# Reading an antibody interface on HNS binding protein

The surface this antibody Fv covers on HNS binding protein is mostly helical, mixing hydrophobic side chains with acidic and basic ones. Every structure and change in binding described here comes from computer prediction, with no laboratory measurement.

Target sequence: MAITKRFKVSFEMTVKVDSETEVMIQERILDLARSVRDGESVSAQDKELLVQALTHGADGVVAFAVKQGIRNEIREMGSEHHGEGIKFSPATIREVK

Starting design: VH: QVQLQQPGTDLVKPGASVKLSCKASGYLAYLLLMHWVKQRPGQGLEWIGNIYPSSGKTNQNEKFKNKATLTVDKSSSTAYMHLSSLTSEDSAVYYCAIKLRNYLYWGQGTTLTVSS VL: DIVMTQSQKFMSTSVGDRVSVTCKASQNVGNDVAWYQQKPGQSPKALIYSASNRVSGVPDRFTGSGSGTDFTLTISDVQSEDLTEYFCEQTYTYPSTFGGGTKLEIK

Computed backbone of the complex, before any changes:
Amino acid sequence: MAITKRFKVSFEMTVKVDSETEVMIQERILDLARSVRDGESVSAQDKELLVQALTHGADGVVAFAVKQGIRNEIREMGSEHHGEGIKFSPATIREVK
Amino acid sequence: QVQLQQPGTDLVKPGASVKLSCKASGYLAYLLLMHWVKQRPGQGLEWIGNIYPSSGKTNQNEKFKNKATLTVDKSSSTAYMHLSSLTSEDSAVYYCAIKLRNYLYWGQGTTLTVSS
Amino acid sequence: DIVMTQSQKFMSTSVGDRVSVTCKASQNVGNDVAWYQQKPGQSPKALIYSASNRVSGVPDRFTGSGSGTDFTLTISDVQSEDLTEYFCEQTYTYPSTFGGGTKLEIK
Repeated sequence: MAITKRFKVSFEMTVKVDSETEVMIQERILDLARSVRDGESVSAQDKELLVQALTHGADGVVAFAVKQGIRNEIREMGSEHHGEGIKFSPATIREVK
Repeated sequence: QVQLQQPGTDLVKPGASVKLSCKASGYLAYLLLMHWVKQRPGQGLEWIGNIYPSSGKTNQNEKFKNKATLTVDKSSSTAYMHLSSLTSEDSAVYYCAIKLRNYLYWGQGTTLTVSS
Repeated sequence: DIVMTQSQKFMSTSVGDRVSVTCKASQNVGNDVAWYQQKPGQSPKALIYSASNRVSGVPDRFTGSGSGTDFTLTISDVQSEDLTEYFCEQTYTYPSTFGGGTKLEIK
């Protein structure tokens, strides 16, 4: 008989985004805009990144890109331990103002 | 601070195929455009192509269109390069790299030896 | 394809000297040139981007100059660890192309 336990994990983190990283994000946005214009297949995550750039400018797109990157890392951590019976739900991330 | 992980060496026989890997680490790695470059002594550096890990979109040097196929595992930000119909001319160091601003940050490279 | 030419394959210099490595593009590439250092058995390390901008952490003795078709990497006060190979790259258009390299040697 297997036993399953569920936990809720919360913590704060600080992320500094340097100017080189901001440039990288902007270059990706321009490429995504071109891909959409040209009718190329674009993932849902990439579409949302573009929407954030168009609606919230550079500050909003940086915040979204950071949050999505952290969610991806948490998801990958869960996948690395799947054989150990560990499963993560999608992470909830809020900017603390 | 993105880090690139490549296997150090691979030895294969002529006529076979090989799949070289490049894993980008870092919480923003999913945004990065991954480049592949071939280095042989006497032939210098040759740009093979690039791929976005998040979408699989590629740009590729026509010289390598029938030799190299670029793919990606979207869930792990791991790029792959499949080299087919190997000959001694394919013996080289193969680098993956990421574009930062207007320059490349290089992985350690995989030394491929094609030998009978 | 844009050909990047480093006309000198080898250059002799001494510690403390000033040396300039040149690179010529077969057509106008604006400022879209990067310079790399490669030590034996290591992967390339970027020094300069967009012709004249130093990559973070690269010593001040490395400077880049030029635009259009003629580009120069200048190393002032050469150190012993600088006696290695240097490549230019044009990033203007695909396929990206590289110079053949210039090895700096002790005089």

Numbering is sequential along each chain. Binder residues are labelled heavy or light, and unlabelled residues belong to the target. Each candidate is built on, and compared with, the best design so far.

## CDR-H1 and its neighbouring loops

The first candidate makes heavy replacements G to M at position 26, Y to S at 27 and L to F at 31. Heavy Y27 rests on V15, V66, G69 and E73, while the other two only graze the target. Predicted affinity sinks. No reliable pose emerges, so the cause stays open.

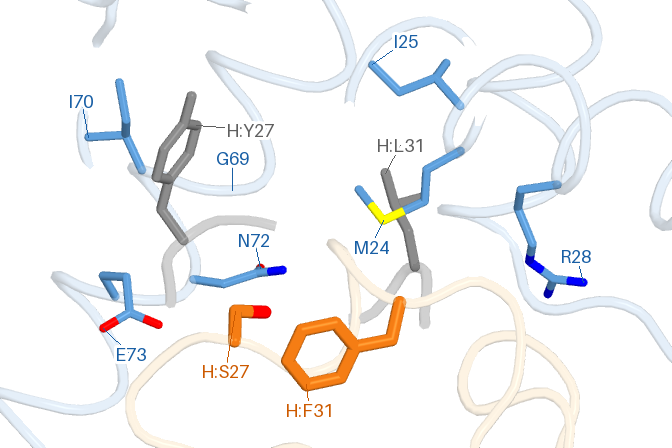
Heavy Y to S at 27 and L to F at 31, overlaid on the earlier pose near M24, I25 and G69, with old side chains gray, new ones orange and target residues blue. Here and below, any dashes link polar atoms that lie close in one sampled model; the text goes by what most predictions agree on, which may be fewer bonds.

Next come heavy L to F at position 28, which touches M24, and N to R at 102, which has no stable contact. According to the model, the pair decreases binding. The complex is too uncertain to show why.

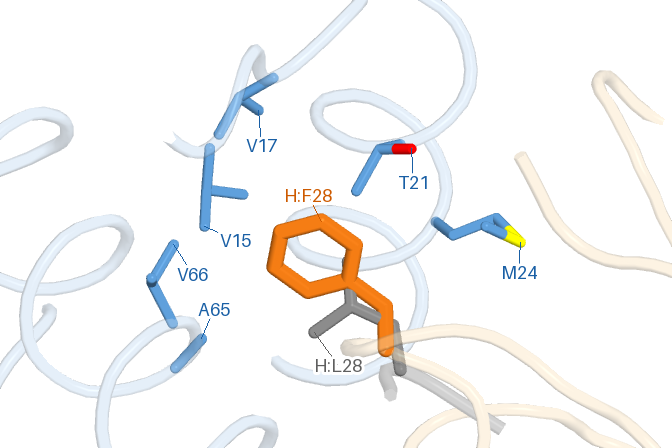
Heavy L to F at 28, near T21, M24 and V66.

Heavy Y to A at position 52 accompanies K to D at 57. Heavy Y52 lies against R28 and hydrogen-bonds to D31, and heavy K57 sits near the like-charged R34. The change is predicted to reduce affinity. Without a dependable pose, we can only suspect that losing the ring outweighs any relief of repulsion.

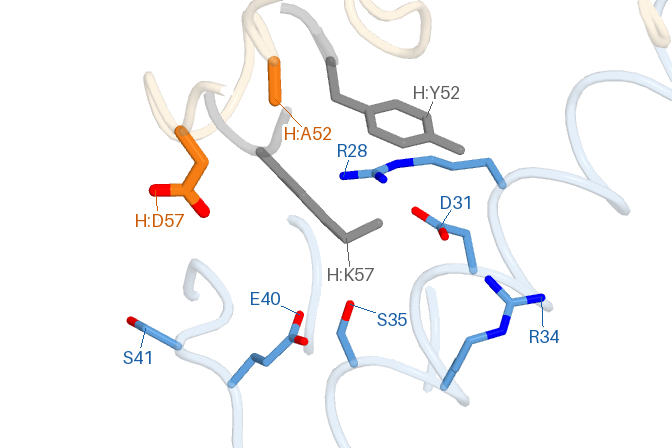
Heavy Y to A at 52 and K to D at 57, near R28, D31 and R34.

Another candidate takes heavy Y to L at position 27, Y to W at 30 and L to I at 32. Besides the contacts of heavy Y27, heavy Y30 touches Q45, Q68, G69 and the A65 backbone, and heavy L32 meets M24. This is a stronger predicted binder, and all three replacements carry forward. Heavy L27 reaches I70, heavy I32 eases off M24, and heavy W30 keeps the backbone hydrogen bond while adding L49. Fuller hydrophobic packing may explain the shared gain.

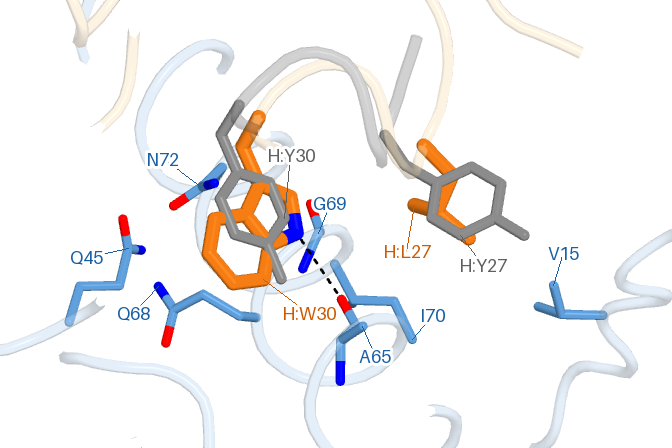
Heavy Y to W at 30 and Y to L at 27, near V15, Q45, A65 and I70.

Now consider heavy L to Y at position 27, W to F at 30 and Y to L at 52, which touch the regions around I70, A65 and D31 respectively. Were the binder to adopt these, a large loss of binding is expected. No trustworthy pose results, although two hydrogen-bonding side chains are gone, which may matter.

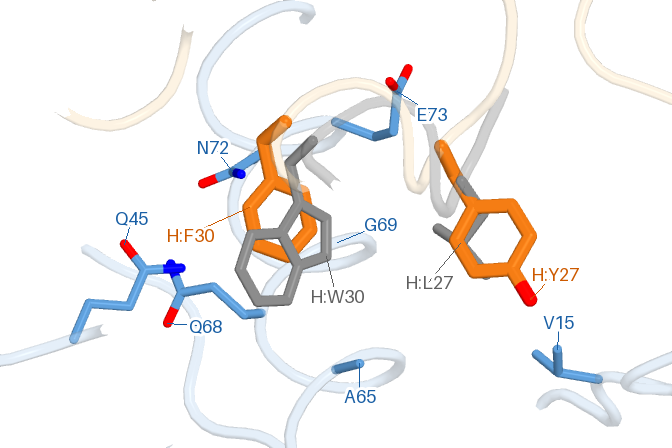
Heavy W to F at 30 and L to Y at 27, near V15, Q45 and A65.

Heavy L to I at position 27 is paired with L to F at 28. The first leucine touches V15, G69 and I70, the second V17, T21, A65 and V66. This candidate engages the target far more strongly in the model, and both replacements stay. Heavy F28 spans V15, V17, T21 and V66, heavy W30 gains F64, and heavy K99 forms a salt bridge with E27. The ring seems to suit this hydrophobic patch, though its earlier appearance suggests that context matters.

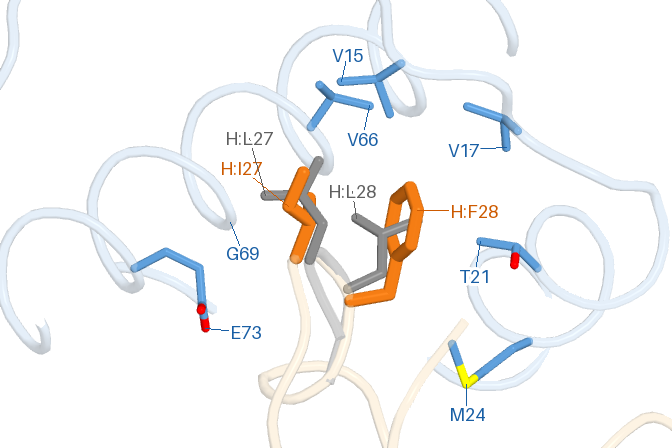
Heavy L to F at 28 and L to I at 27, near V15, V17, T21 and V66.

## The polar rim and the hydrophobic centre

Heavy G to A at position 26, beside E73, comes with S to E at 54, which hydrogen-bonds to R28 and D46. Affinity probably falls far below the best design so far. Heavy A26 presses on E73, and heavy E54 loses both hydrogen bonds and lies against S43 and D46. Placing two acids together is a plausible cost.

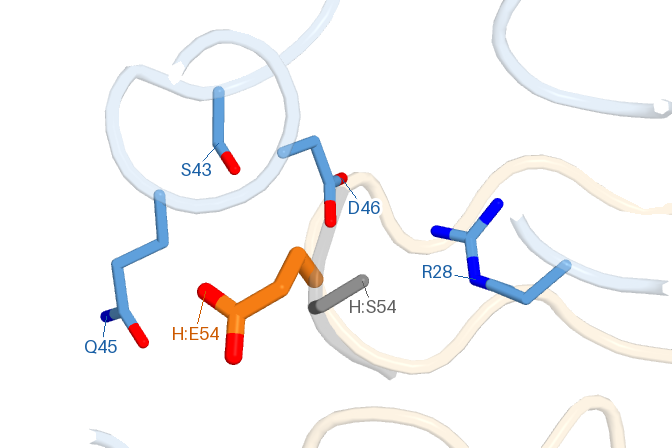
Heavy S to E at 54, near R28, S43 and D46.

The next heavy replacements are G to S at position 26, I to A at 27, L to F at 31 and L to V at 100. Heavy I27 contacts G69 and I70, heavy L31 contacts I25, and the others skim E73 and E20. The model has binding decrease sharply. With no credible pose, lost packing or crowding are only guesses.

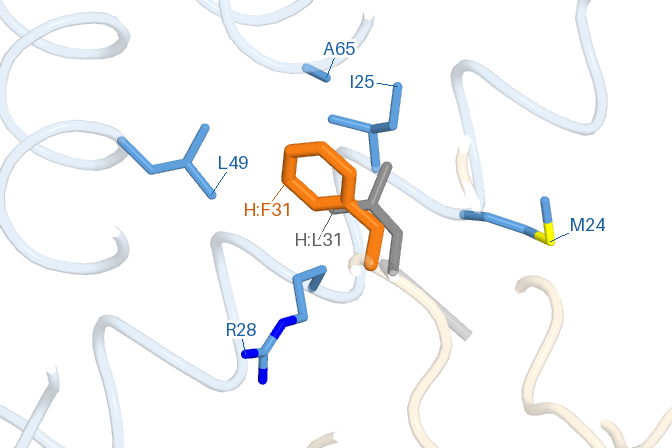
Heavy L to F at 31, near M24, I25 and L49.

Heavy I to L at position 27, against G69 and I70, joins heavy L to F at 100, near E20, and light T to S at 91, away from the target. Together they are strongly affinity-reducing in the prediction. Heavy L27 adds V15 and heavy F100 meets E20 and M24, but polar links to S19, E20 and E27 vanish, perhaps outweighing that packing.

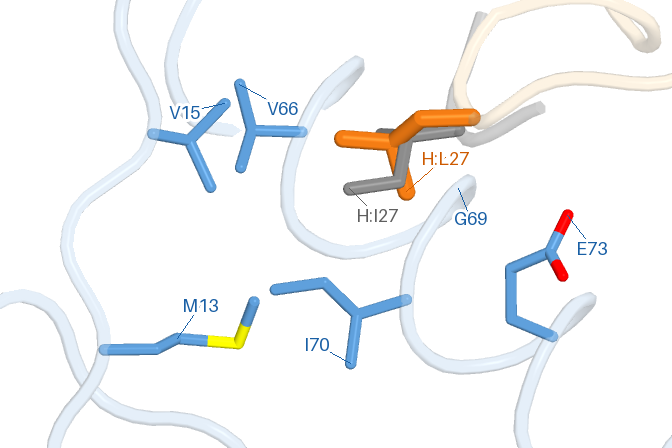
Heavy I to L at 27, near V15, G69 and I70.

Heavy I to L at position 27 returns with K to F at 57 and N to R at 102. Heavy K57 now bridges to D31 and E40 and hydrogen-bonds to S35, while heavy N102 remains unengaged. This is a much weaker predicted binder. Heavy F57 only rests on E40, heavy R102 brushes E27, and heavy F28 slips off V15 and V17. Two losses sharing heavy L27 hint that isoleucine fits better beside heavy F28.

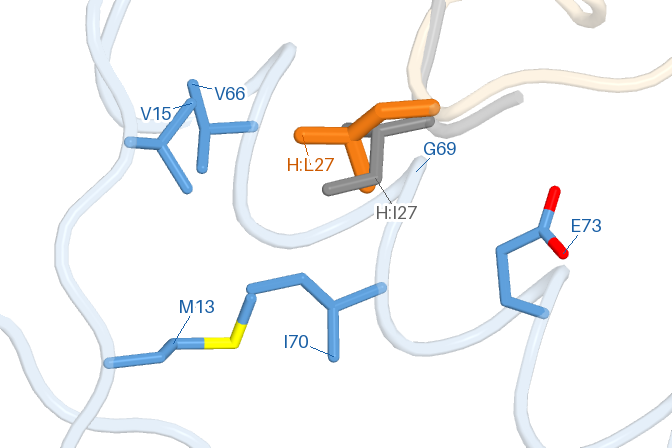
Heavy I to L at 27, near V15, V66 and I70.

Take heavy I to N at position 27, S to N at 55, K to R at 57 and R to Y at 101. Alongside the contacts at heavy 27 and 57, heavy S55 grazes R28 and D46, and heavy R101 engages S19, E20 and V23. Adopting them would bring a steep predicted loss. The pose is unresolved, but a polar amide may be ill suited to facing I70.

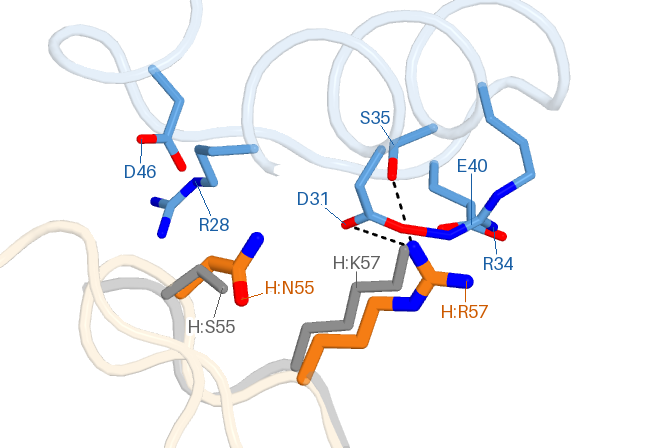
Heavy K to R at 57 and S to N at 55, near D31, S35, E40 and D46.

## CDR-H3 and the surrounding contacts

Heavy L to F at position 100, which skims E20, is combined with N to R at the unengaged position 102. The modelled candidate engages the target less strongly. Neither new side chain gains a contact, and the salt bridge from heavy K99 to E27 disappears, a possible cause.

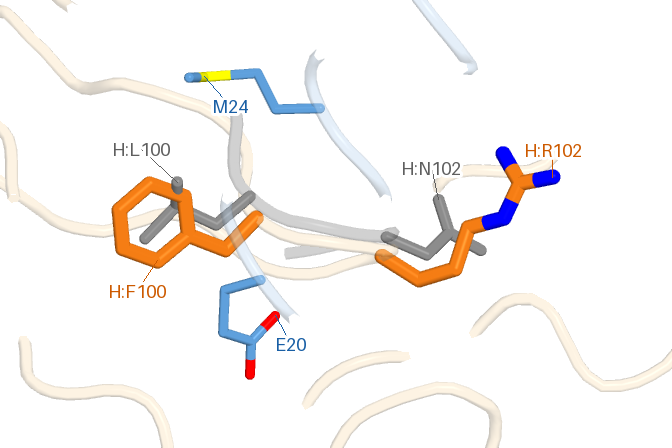
Heavy L to F at 100 and N to R at 102, near E20 and M24.

Heavy I to F at position 27, against G69 and I70, goes with Y to I at 103, which hydrogen-bonds to E20. Predicted affinity drops steeply. Heavy F27 adds M13 and E73, but heavy I103 loses touch and heavy F28 leaves V17. The larger ring may displace its neighbour.

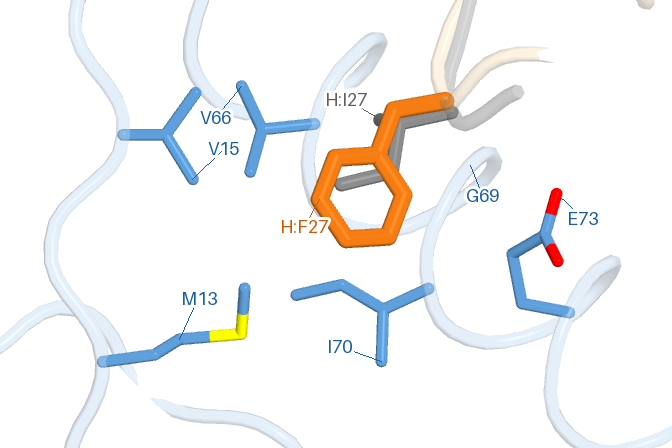
Heavy I to F at 27, near M13, I70 and E73.

Next are heavy S to Y at position 54, K to H at 99 and R to Y at 101, which make polar links to R28 and D46, to E27, and to S19 respectively. According to the model, binding decreases greatly. Heavy Y54 rests on Q45, heavy Y101 on V23, and heavy H99 on nothing. The rings apparently fail to repay those lost links.

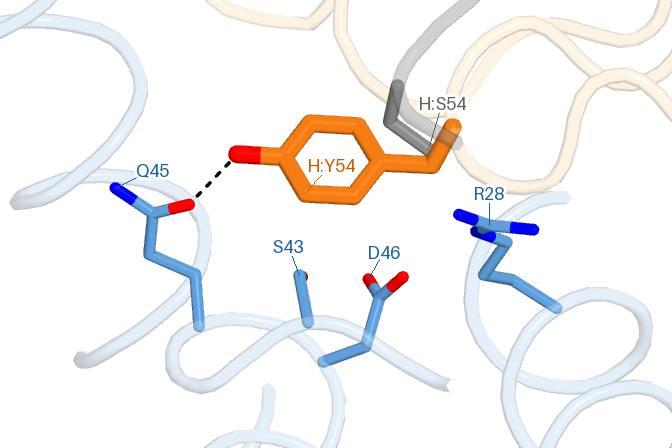
Heavy S to Y at 54, near R28, Q45 and D46.

Heavy K to F at position 57, L to F at 100 and N to R at 102 now join light V to Y at 55. Of the old residues, only heavy K57 is well engaged, with D31, S35 and E40. The combination is predicted to enhance affinity, and all four carry forward. Heavy F57 lies on E40, heavy F100 covers M24, E27, R28 and D31, and heavy R102 hydrogen-bonds to Q26 and takes over the E27 salt bridge. The CDR-H3 pair lost ground alone, so heavy F57 or light Y55, which makes no stable contact, may help seat it.

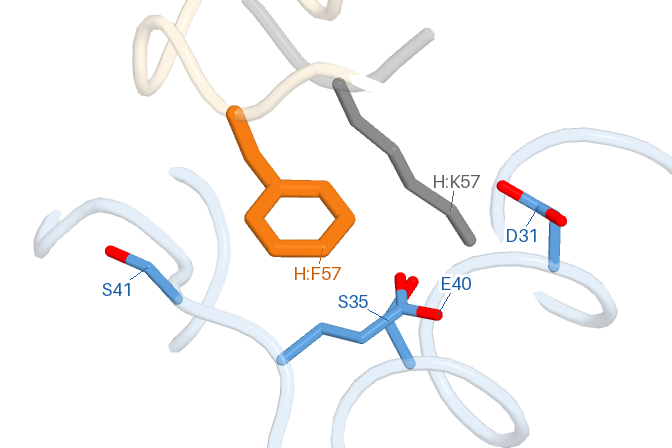
Heavy K to F at 57, near D31, S35 and E40.

Heavy F to I at position 28 comes with I to L at 98. Heavy F28 contacts V17, T21, I25, A65 and V66, whereas heavy I98 just reaches M24. The candidate is a far weaker binder in the model. Heavy I28 touches only T21 and M24, and heavy L98 nothing, suggesting an underfilled patch.

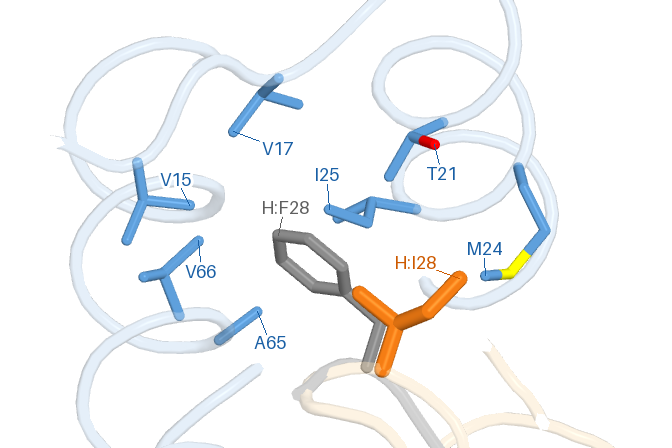
Heavy F to I at 28, near V17, T21, M24 and V66.

## The surface around Q45 and A65

Heavy W to M at position 30 accompanies S to T at 54, the partner of R28 and D46. Heavy W30 covers Q45, L49, F64, A65 and Q68. Making these replacements would bring a large computed loss. Heavy T54 keeps its hydrogen bonds, while heavy M30 loses L49 and the bond to the A65 backbone, making it the likelier cause.

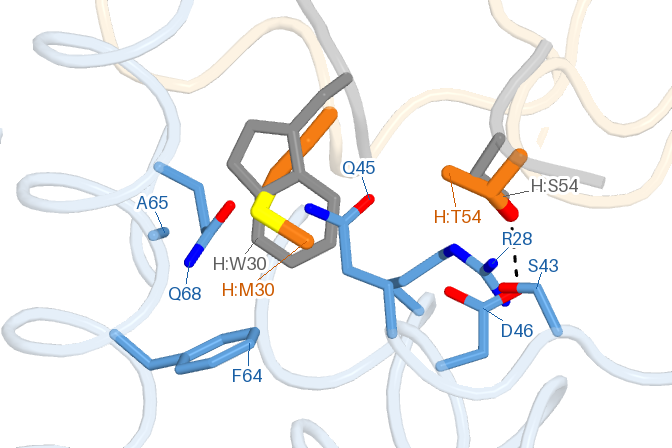
Heavy W to M at 30 and S to T at 54, near R28, D46, F64 and A65.

Heavy W to F at position 30, F to L at 100 and Y to F at 103 join light T to S at the unengaged position 93. The heavy residues sit around A65, along M24 to D31, and on E20 and M24 respectively. Modelled engagement is far weaker. Heavy F103 keeps its contacts, but heavy L100 loses M24 and D31, and heavy F30 loses L49, F64 and the backbone bond. Smaller side chains probably leave both sites underfilled.

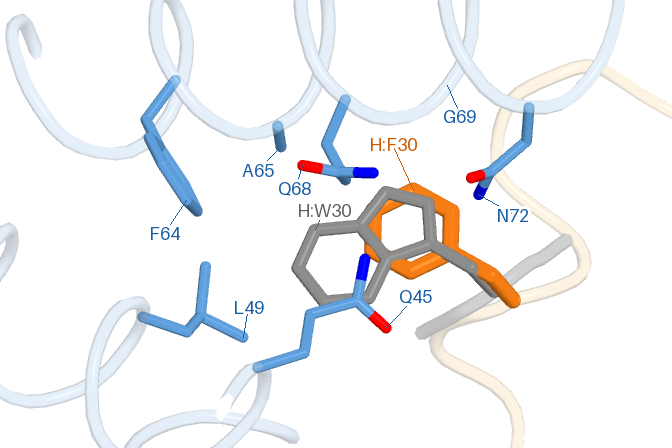
Heavy W to F at 30, near L49, F64 and A65.

## What the target wants

The overall best design carries heavy I27, F28, W30, I32, F57, F100 and R102, plus light Y55. It has a confident modelled interface and is predicted to bind far better than the start.

Final design: VH: QVQLQQPGTDLVKPGASVKLSCKASGIFAWLILMHWVKQRPGQGLEWIGNIYPSSGFTNQNEKFKNKATLTVDKSSSTAYMHLSSLTSEDSAVYYCAIKFRRYLYWGQGTTLTVSS VL: DIVMTQSQKFMSTSVGDRVSVTCKASQNVGNDVAWYQQKPGQSPKALIYSASNRYSGVPDRFTGSGSGTDFTLTISDVQSEDLTEYFCEQTYTYPSTFGGGTKLEIK

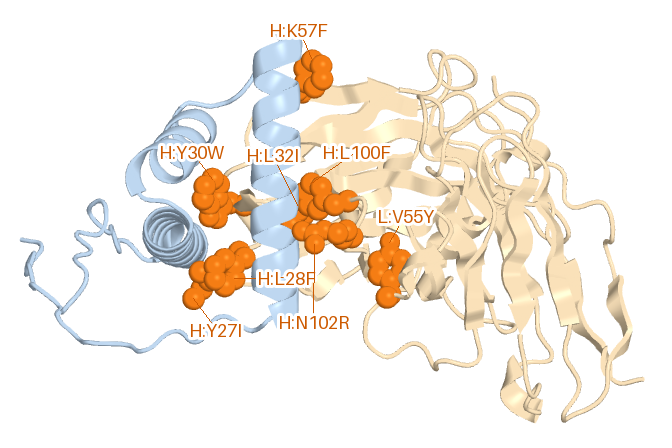
The final complex, with the target pale blue, the binder pale orange and side chains that differ from the start as orange spheres.

The predictions favor an interface carried by the heavy chain, though no replacement was tested alone. CDR-H1 does best with isoleucine at 27 near V15 and G69, phenylalanine at 28 between V17 and V66, and tryptophan at 30, offering both bulk and a hydrogen-bond donor to the A65 backbone. In CDR-H2, they favor tyrosine at 52 for D31 and small serine at 54 for R28 and D46. In CDR-H3, they favor phenylalanine at 100 over M24 and arginine at 102 against E27, when accompanied by heavy F57 and light Y55.

The predictions argue against shrinking heavy 28, 30 or 52, enlarging heavy 26 or 31, and putting an acid or a ring at heavy 54.